Mutations in a minibinder against a Bdellovibrionales glutathione peroxidase

The target was a glutathione peroxidase from Bdellovibrionales.

Target sequence: MRIFTLIALILCTSFAWAKDTPSSFFDLSANSLSGKKINFSTYRGKVVLVVNTASQCGFTPQLKELEEMYKKYADRGFVVLGFPSNDFKQEKGTNDEVQTFAAKEFGVTFPLFDKAPVSGKDIQPVYQFLTTQKPGLIFKDVAWNFEKFLINRKGQAVERWSSITKPSSDSITKTVEKALNEPL

Starting binder sequence: MSEEAKELEKKSMKEYAVLGYASLLRLLELHKKSGGNPESEEVMELAREIVQTIYQQYEAVEMDNMEEAYKKAEEVEKKLEELVELMKSQ

Here is the predicted structure of the unmutated complex.
């Protein structure tokens, strides 16, 4: 009786392993700018705004608005996660230079992650998840710097905005407020 | 040029970038309705170039680089023409 129960449990777990695609944003990980692996389970239950960033982009001033939003909503379980990338040729610096610039010029205190692809063949797992759940109109991948994805408290991408939508816009702020008011 | 005229020029150029994107979407829709494949590798590669050039145009306006903004707008127009020709050949 115990042997058959153990075999049934092993078979059930084997079928679970056949679904190797992450079902939640909180099951992902990425390296910080300092090279430390961060498991996104640490953000579980938060509302997360995910933004691909660059330091030499005309949209880079949005970092200030992102920081203001982070500070405004942090006590309600909100976080901004920044993903630097050179995919659009506007992030030339080292990780240290990226961190220093964001902090010094825009007062950024929200987490920034290791510079990595956000589009194309070598797309990082975080952006593979995001663009699978919220594909673009023409192609699934992000098209430019400062695209935004909102993750609800259950770890699902519920909205996406292009580079031209400012963090301070009604579209973003009202959607963030709605997500913050939803129960876990 | 007055500051009011400069701001109107910037607004118009940003609106032109948005119209470029809408034009691209409309061309892809028309290609599909005409029995074309809007997801062919050649069409999608050119569409990606157009979208990225549109963002470069908008970004140039944000940086107050109107010479670059007009250059990118001209590139968008030329690439949209190339897309029409590519679609005719399919």
């Amino acid at each position: 009786m115990r042997i058959f129960t153990l075999i049934a449990l092993i078979l059930c777990t084997s079928f679970a392993w056949a679904k190797d695609t992450p079902s939640s944003f909180f099951d992902l990980s990425a390296n910080s700018l300092s090279g430390k692996k961060i498991n996104f389970s640490t953000y579980r239950g938060k509302v997360v705004l995910v933004v691909n960033t660059a330091s030499q982009c005309g949209f880079t001033p949005q970092l200030k608005e992102l920081e203001e939003m982070y500070k405004k909503y942090a006590d309600r379980g909100f976080v901004v996660l920044g993903f630097p990338s050179n995919d659009f040729k506007q992030e030339k610096g080292t990780n240290d230079e990226v961190q220093t610039f964001a902090a010094k010029e825009f007062g950024v205190t929200f987490p920034l992650f290791d510079k990595a692809p956000v589009s194309g063949k070598d797309i990082q797992p975080v952006y593979q998840f995001l663009t699978t759940q919220k594909p673009g109109l023409i192609f699934k991948d992000v098209a430019w710097n400062f695209e935004k994805f909102l993750i609800n408290r259950k770890g699902q991408a519920v909205e996406r905005w292009s580079s031209i939508t400012k963090p301070s816009s009604d579209s973003i702020t009202k959607t963030v407020e709605k997500a913050l008011n939803e129960p876990l | 040029m007055s500051e009011e005229a400069k701001e109107l020029e910037k607004k118009s150029m940003k609106e032109y970038a948005v119209l470029g994107y809408a034009s691209l979407l409309r061309l892809l829709e028309l290609h599909k309705k005409s029995g074309g494949n809007p997801e062919s590798e050649e069409v999608m590669e050119l569409a990606r170039e157009i979208v990225q050039t549109i963002y470069q145009q908008y970004e140039a306006v944000e940086m107050d680089n109107m010479e670059e903004a007009y250059k990118k707008a001209e590139e968008v127009e030329k690439k949209l023409e190339e897309l029409v020709e590519l679609m005719k050949s399919q």

All structures and outcomes below are model predictions, and none has been tested experimentally.

Design 1. The starting binder received Y55→N and D64→E. Y55, in helix 2, lay against target A143, W144 and S163, whereas loop residue D64 had no consistent contact. The pair was predicted to weaken binding greatly and was discarded. No reliable pose emerged, probably because a small amide could not cover the same surface as the tyrosine ring.

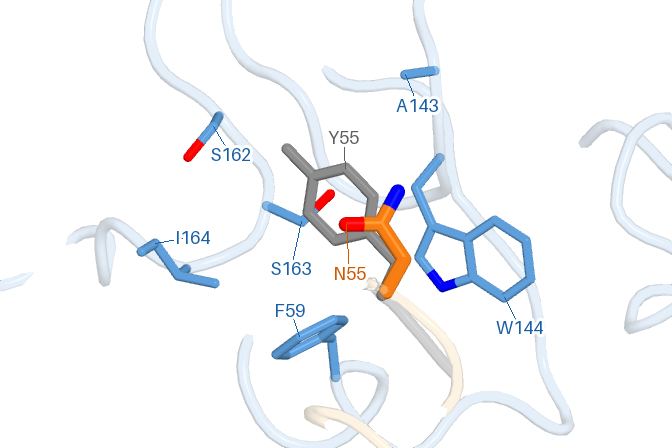
Y55→N overlaid on the earlier pose near target A143, W144 and S163, with the old side chain gray, the new one orange and target residues blue. Each close-up shows one of several predicted models, with close polar atoms joined by dashes; the description keeps to bonds found in a majority of the models.

Design 2. V51→F and Q52→R replaced helix 2 residues resting on target F139 and W144, respectively. In silico, they lowered affinity sharply and were dropped. The binder could not be placed with confidence; added bulk or charge may have crowded these aromatic target residues.

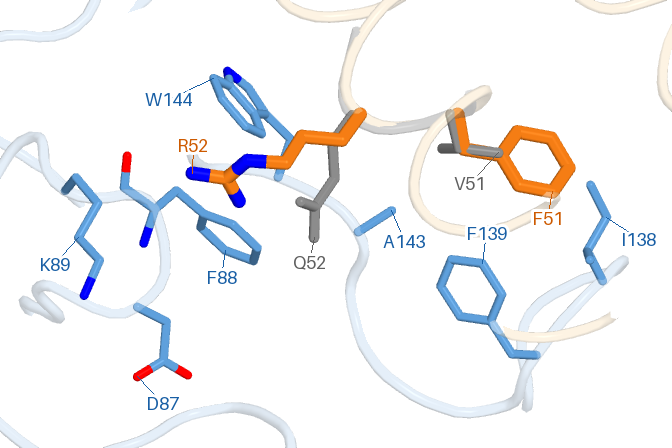
V51→F and Q52→R overlaid on the earlier pose near target F88, F139 and W144.

Design 3. A47→W and V51→Y enlarged two helix 2 residues, of which A47 grazed target I138 and V51 packed against F139. Predicted binding remained comparable, and the starting design was retained. The binder adopted a different pose in which neither ring made steady contact, so the tie did not show that the original site could accommodate them.

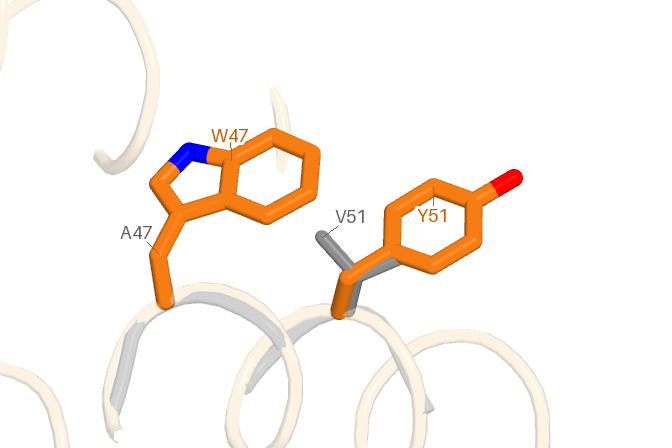
A47→W and V51→Y with the old binder overlaid on the new pose and no target residue near enough to draw.

Design 4. A5→G and V18→L in helix 1 were combined with Y58→W in helix 2. A5 had no stable contact, V18 brushed target I164, and Y58 packed against target F59 and I164. With these mutations, the binder was expected to outbind the starting design, and it became the best design so far. The contacts stayed the same. The larger indole may have covered the hydrophobic F59 and I164 more fully, although no mutation was tested alone.

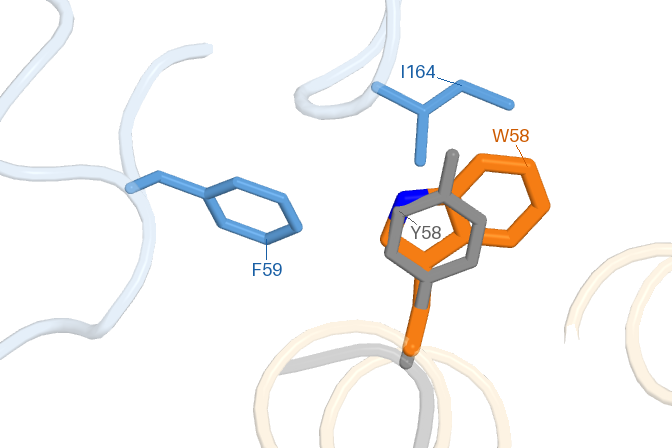
Y58→W beside target F59 and I164.

Design 5. L24→V shortened a helix 1 residue lying on target I138, and Q52→D altered one now touching target F88 and W144. The pair was predicted to weaken binding and was not kept. The pose changed, and neither new residue held a contact. A short, charged aspartate was plausibly a poor partner for the aromatic rings.

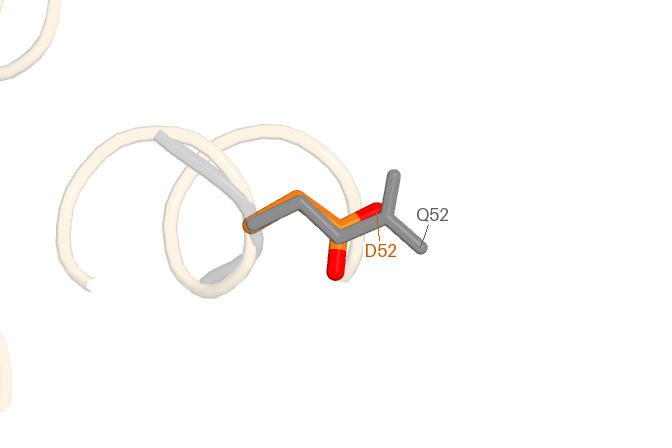
Q52→D with the old binder overlaid on the new pose and no target residue near enough to draw.

Design 6. Y16→K in helix 1 and V43→I in helix 2 changed residues with no regular target contact. In silico, they raised affinity greatly, giving a new best design so far. Neither new side chain engaged the target, so contacts did not explain the gain; an effect on the binder's own fold or surface charge was possible.

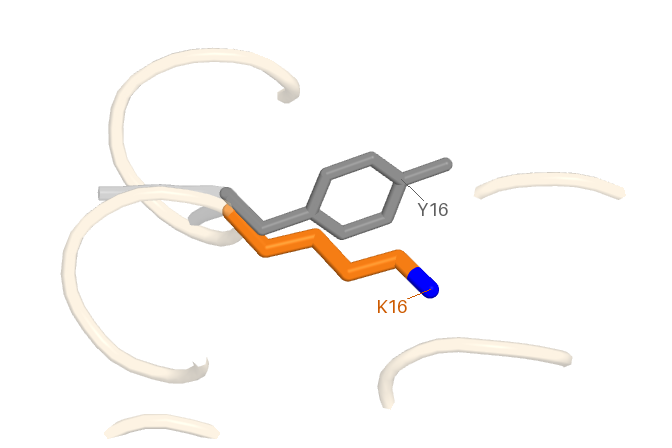
Y16→K, with no target residue near enough to draw.

Design 7. Y21→F and L28→I altered helix 1 residues that both rested on target I138. Computed binding remained comparable, and the mutations were not carried forward. F21 lost steady contact and I28 only skimmed I138, suggesting that this part of the interface tolerated looser packing.

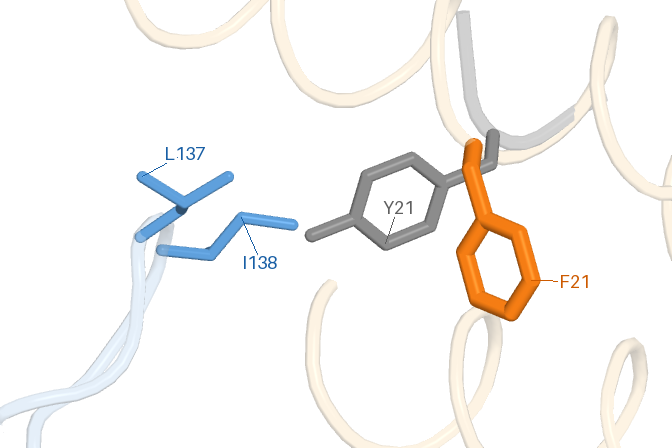
Y21→F beside target L137 and I138.

Design 8. Q56→S and E62→I replaced helix 2 residues touching target W144 and F59, respectively. With both included, the binder was expected to track the best design so far closely, and it did not replace it. S56 still met W144, while I62 reached target G58 as well as F59. Binder Q52 gained target F88, and binder E59 lost target F59. Neither original side chain appeared essential.

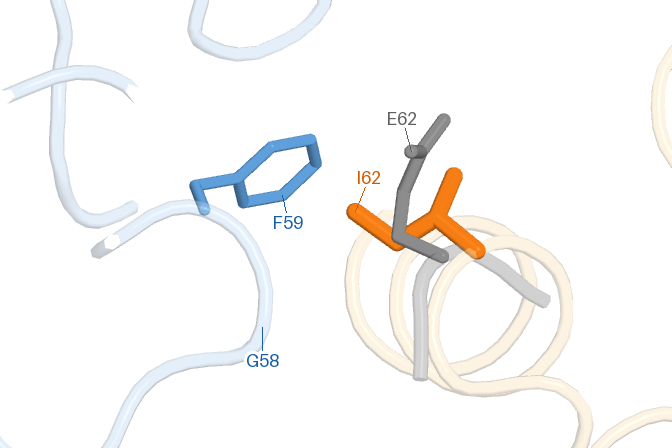
E62→I beside target G58 and F59.

Design 9. A47→L was paired with Y55→R. A47 lightly touched target F139, and Y55 spanned target A143, W144 and S162 to I164. The mutations were predicted to weaken binding severely and were discarded. As in design 1, no dependable pose was found, consistent with a need for a neutral ring at position 55, though L47 may have contributed.

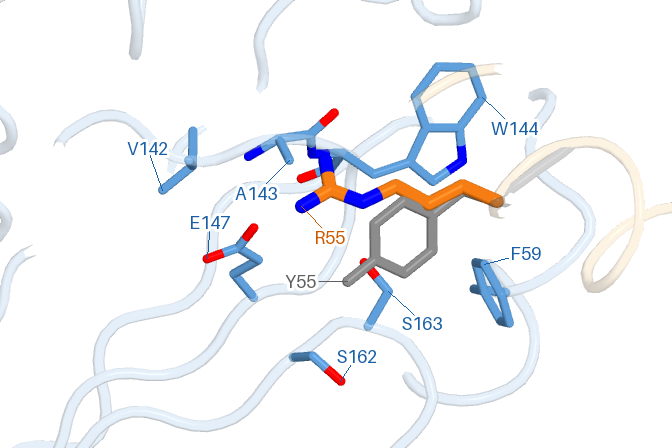
Y55→R overlaid on the earlier pose near target A143, W144, S162 and S163.

Design 10. E59→Q and E62→R removed two acidic side chains from helix 2. E59 lay along target C57, G58 and F59 and hydrogen-bonded to Q90, W144 and the G58 backbone; E62 rested on target F59. In silico, the pair lowered affinity markedly and was dropped. The pose was uncertain. Since isoleucine had been tolerated at position 62, arginine's length or positive charge may have been unfavorable there, but Q59 could also have been responsible.

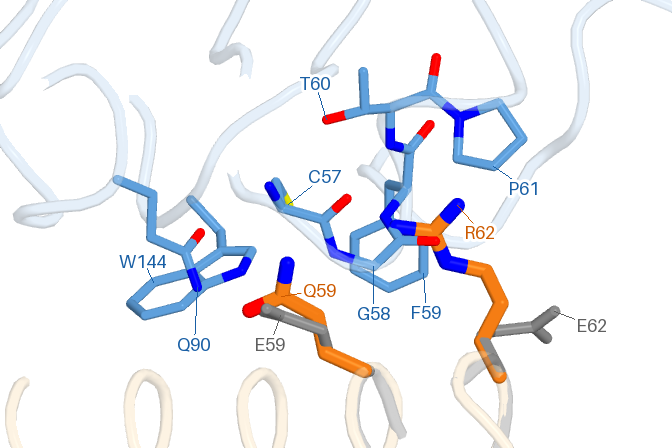
E59→Q and E62→R overlaid on the earlier pose near target C57, G58, F59, Q90 and W144.

Design 11. V51→R and Q52→I changed the residues facing target F139 and W144, respectively. Predicted binding deteriorated greatly, and neither was kept. R51 touched F139 and also A143, while I52 remained on W144. Contact was therefore preserved, but pressing a charged group against nonpolar surface may have been costly.

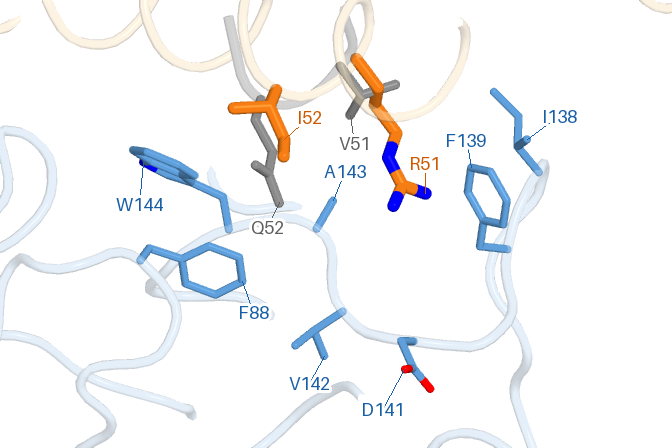
V51→R and Q52→I beside target F139, A143 and W144.

Design 12. R48→E and Q52→K altered helix 2 residues lying on target F139 and W144, respectively. A binder carrying both was expected to underperform the best design so far by a wide margin, and it was set aside. E48 still met F139, and K52 touched F88 as well as W144. The contacts did not explain the loss, although arginine's flat, positive group generally suits an aromatic face better than a carboxylate does.

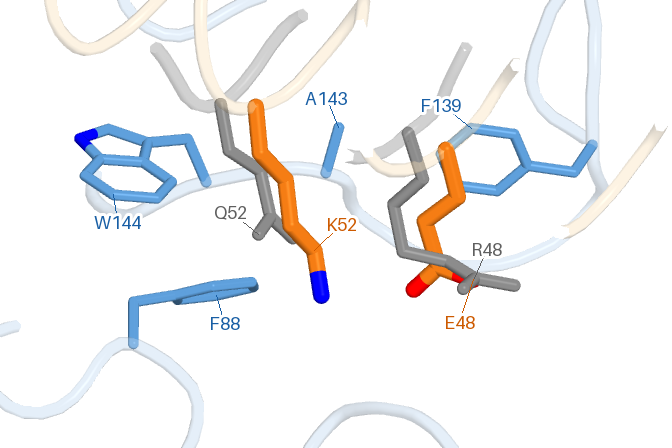
R48→E and Q52→K beside target F88, F139 and W144.

Design 13. L24→V, at the contact with target I138, was combined with E59→G, which removed the side chain that packed along target C57 to F59 and hydrogen-bonded to G58, Q90 and W144. The pair was predicted to improve binding and became the best design so far. V24 stayed on I138, though binder L28 lost that contact, and G59 only grazed target G58 and F59. Binder Q52 gained target F88, M63 gained target P61, and E62 formed a salt bridge with target K166. Removing the glutamate may have let helix 2 settle better and avoided burying a charge, outweighing the lost hydrogen bonds. The separate effect of V24 was unknown.

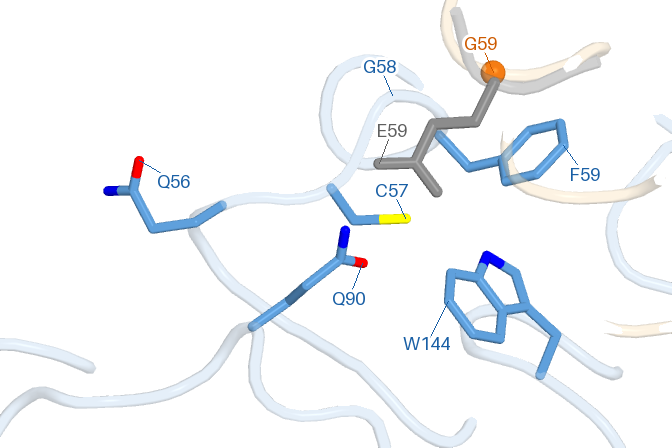
E59→G beside target C57, G58, F59, Q90 and W144.

Design 14. Helix 2 received M44→F, Q52→V and G59→F. M44 packed against target F139, Q52 against F88 and W144, and G59 lay lightly on target G58 and F59. In silico, these mutations lowered affinity steeply and were discarded. No trustworthy pose was obtained. A ring at binder position 59 may have obstructed the target loop, but any of the mutations could have caused the loss.

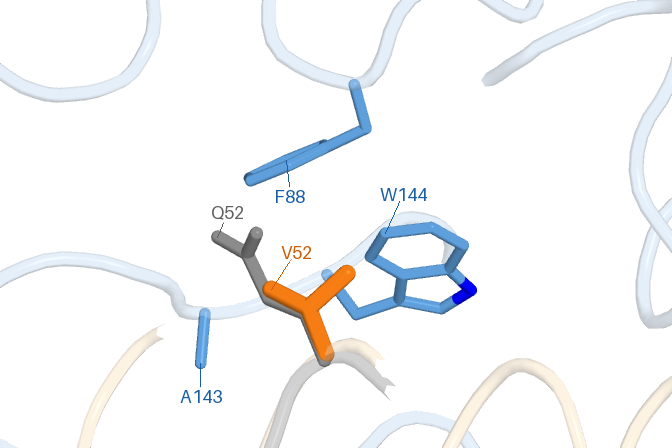
Q52→V overlaid on the earlier pose near target F88, A143 and W144.

Design 15. R48→Q changed a residue on target F139, and G59→M added a side chain where the binder skimmed target G58 and F59. Modelled binding deteriorated greatly, and the pair was dropped. Q48 kept F139, and M59 packed against target G58 and F59. However, binder Y55 lost target S162, and M63 lost target G58 and P61, suggesting that methionine wedged the helix outward. The loss of arginine may also have mattered.

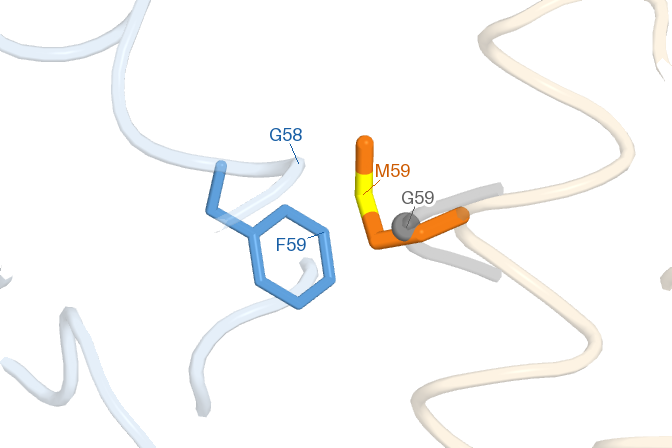
G59→M beside target G58 and F59.

Design 16. M44→V and W58→L reduced side chains resting on target F139 and on target F59 and I164, respectively. With both included, the binder was expected to underperform the best design so far, and neither was adopted. Each new residue made only marginal contact with those partners. Binder Y55 also lost target S162 and I164, and M63 lost target P61. The smaller side chains probably left these hydrophobic patches underfilled.

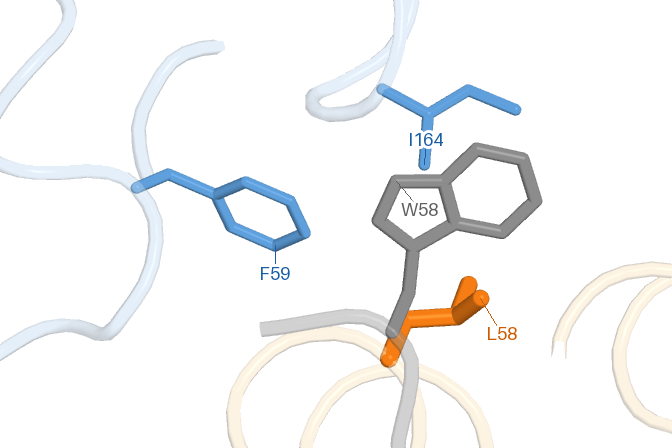
W58→L beside target F59 and I164.

Design 17. L18→I altered a residue brushing target I164, and A47→R one now packed against target F139. The pair was predicted to weaken binding and was not kept. I18 made no steady contact. Binder R47 and V51 picked up target I138, and Y55 gained target A143, but the M44 contact with F139, the M63 contact with P61 and the E62 salt bridge disappeared. The long arginine may have displaced helix 2.

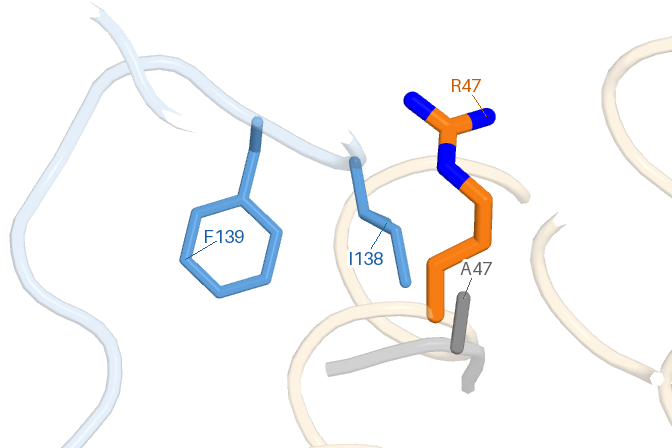
A47→R beside target I138 and F139.

Design 18. Q52→T, Y55→S and Q56→W changed residues surrounding target W144; Q52 also touched F88, and Y55 reached S162 to I164. In silico, they lowered affinity greatly and were discarded. Each new residue contacted only W144. Binder M44, E62 and M63 gained target I138, G58 and C57, respectively, while the salt bridge and the P61 contact were lost. A ring at position 56 apparently could not compensate for the reach lost at 52 and 55.

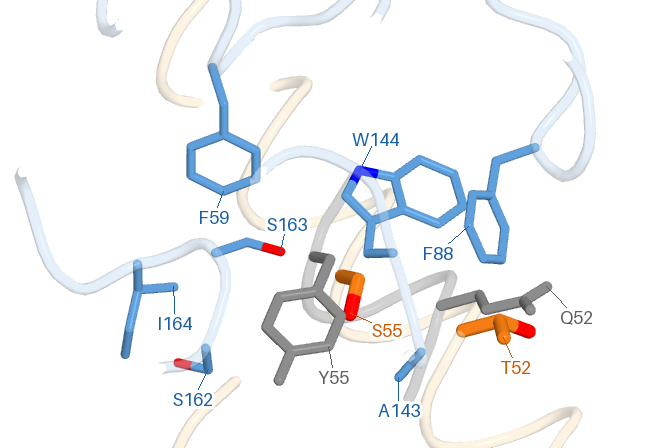
Q52→T and Y55→S beside target F88, W144, S162, S163 and I164.

The best design overall was design 13, which carried A5→G, Y16→K, V18→L, L24→V, V43→I, Y58→W and E59→G. Its interface was modelled with confidence, and it was predicted to bind far better than the starting design.

Final binder sequence: MSEEGKELEKKSMKEKALLGYASVLRLLELHKKSGGNPESEEIMELAREIVQTIYQQWGAVEMDNMEEAYKKAEEVEKKLEELVELMKSQ

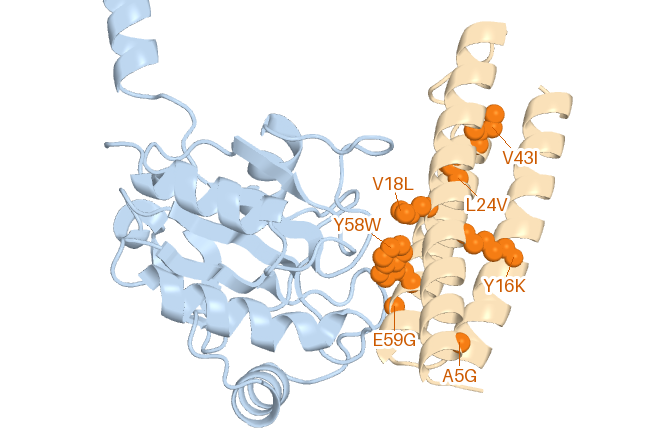
The final complex, with the target pale blue, the binder pale orange and side chains that differ from the start shown as orange spheres.

Against this target, the predictions favored a binder whose helix 2 covered exposed aromatic and aliphatic residues, most of them in loops. Its center was Y55, across target W144 and S162 to I164, with neutral Q52 against target F88 and W144. Every design that replaced either had weaker predicted binding, although each also carried other mutations. A large aromatic residue, W58, suited target F59 and I164. Target F139 was best served by the long M44 and R48 alongside the small, nonpolar A47 and V51. On helix 1, Y21, V24 and L25 supplied hydrophobic cover for target L137 and I138, where some loosening was tolerated.

Near target G58, the predictions favored glycine at binder position 59, accompanied by M63 on target P61 and E62 paired with target K166, while positions 56 and 62 allowed some variation. They argued against losing the ring at 55, shrinking 44 and 58 together, adding bulk at 59, or introducing charge at 47, 51 or 52. Contacts alone were an incomplete guide, since the one large predicted gain came from K16 and I43, neither of which steadily touched the target.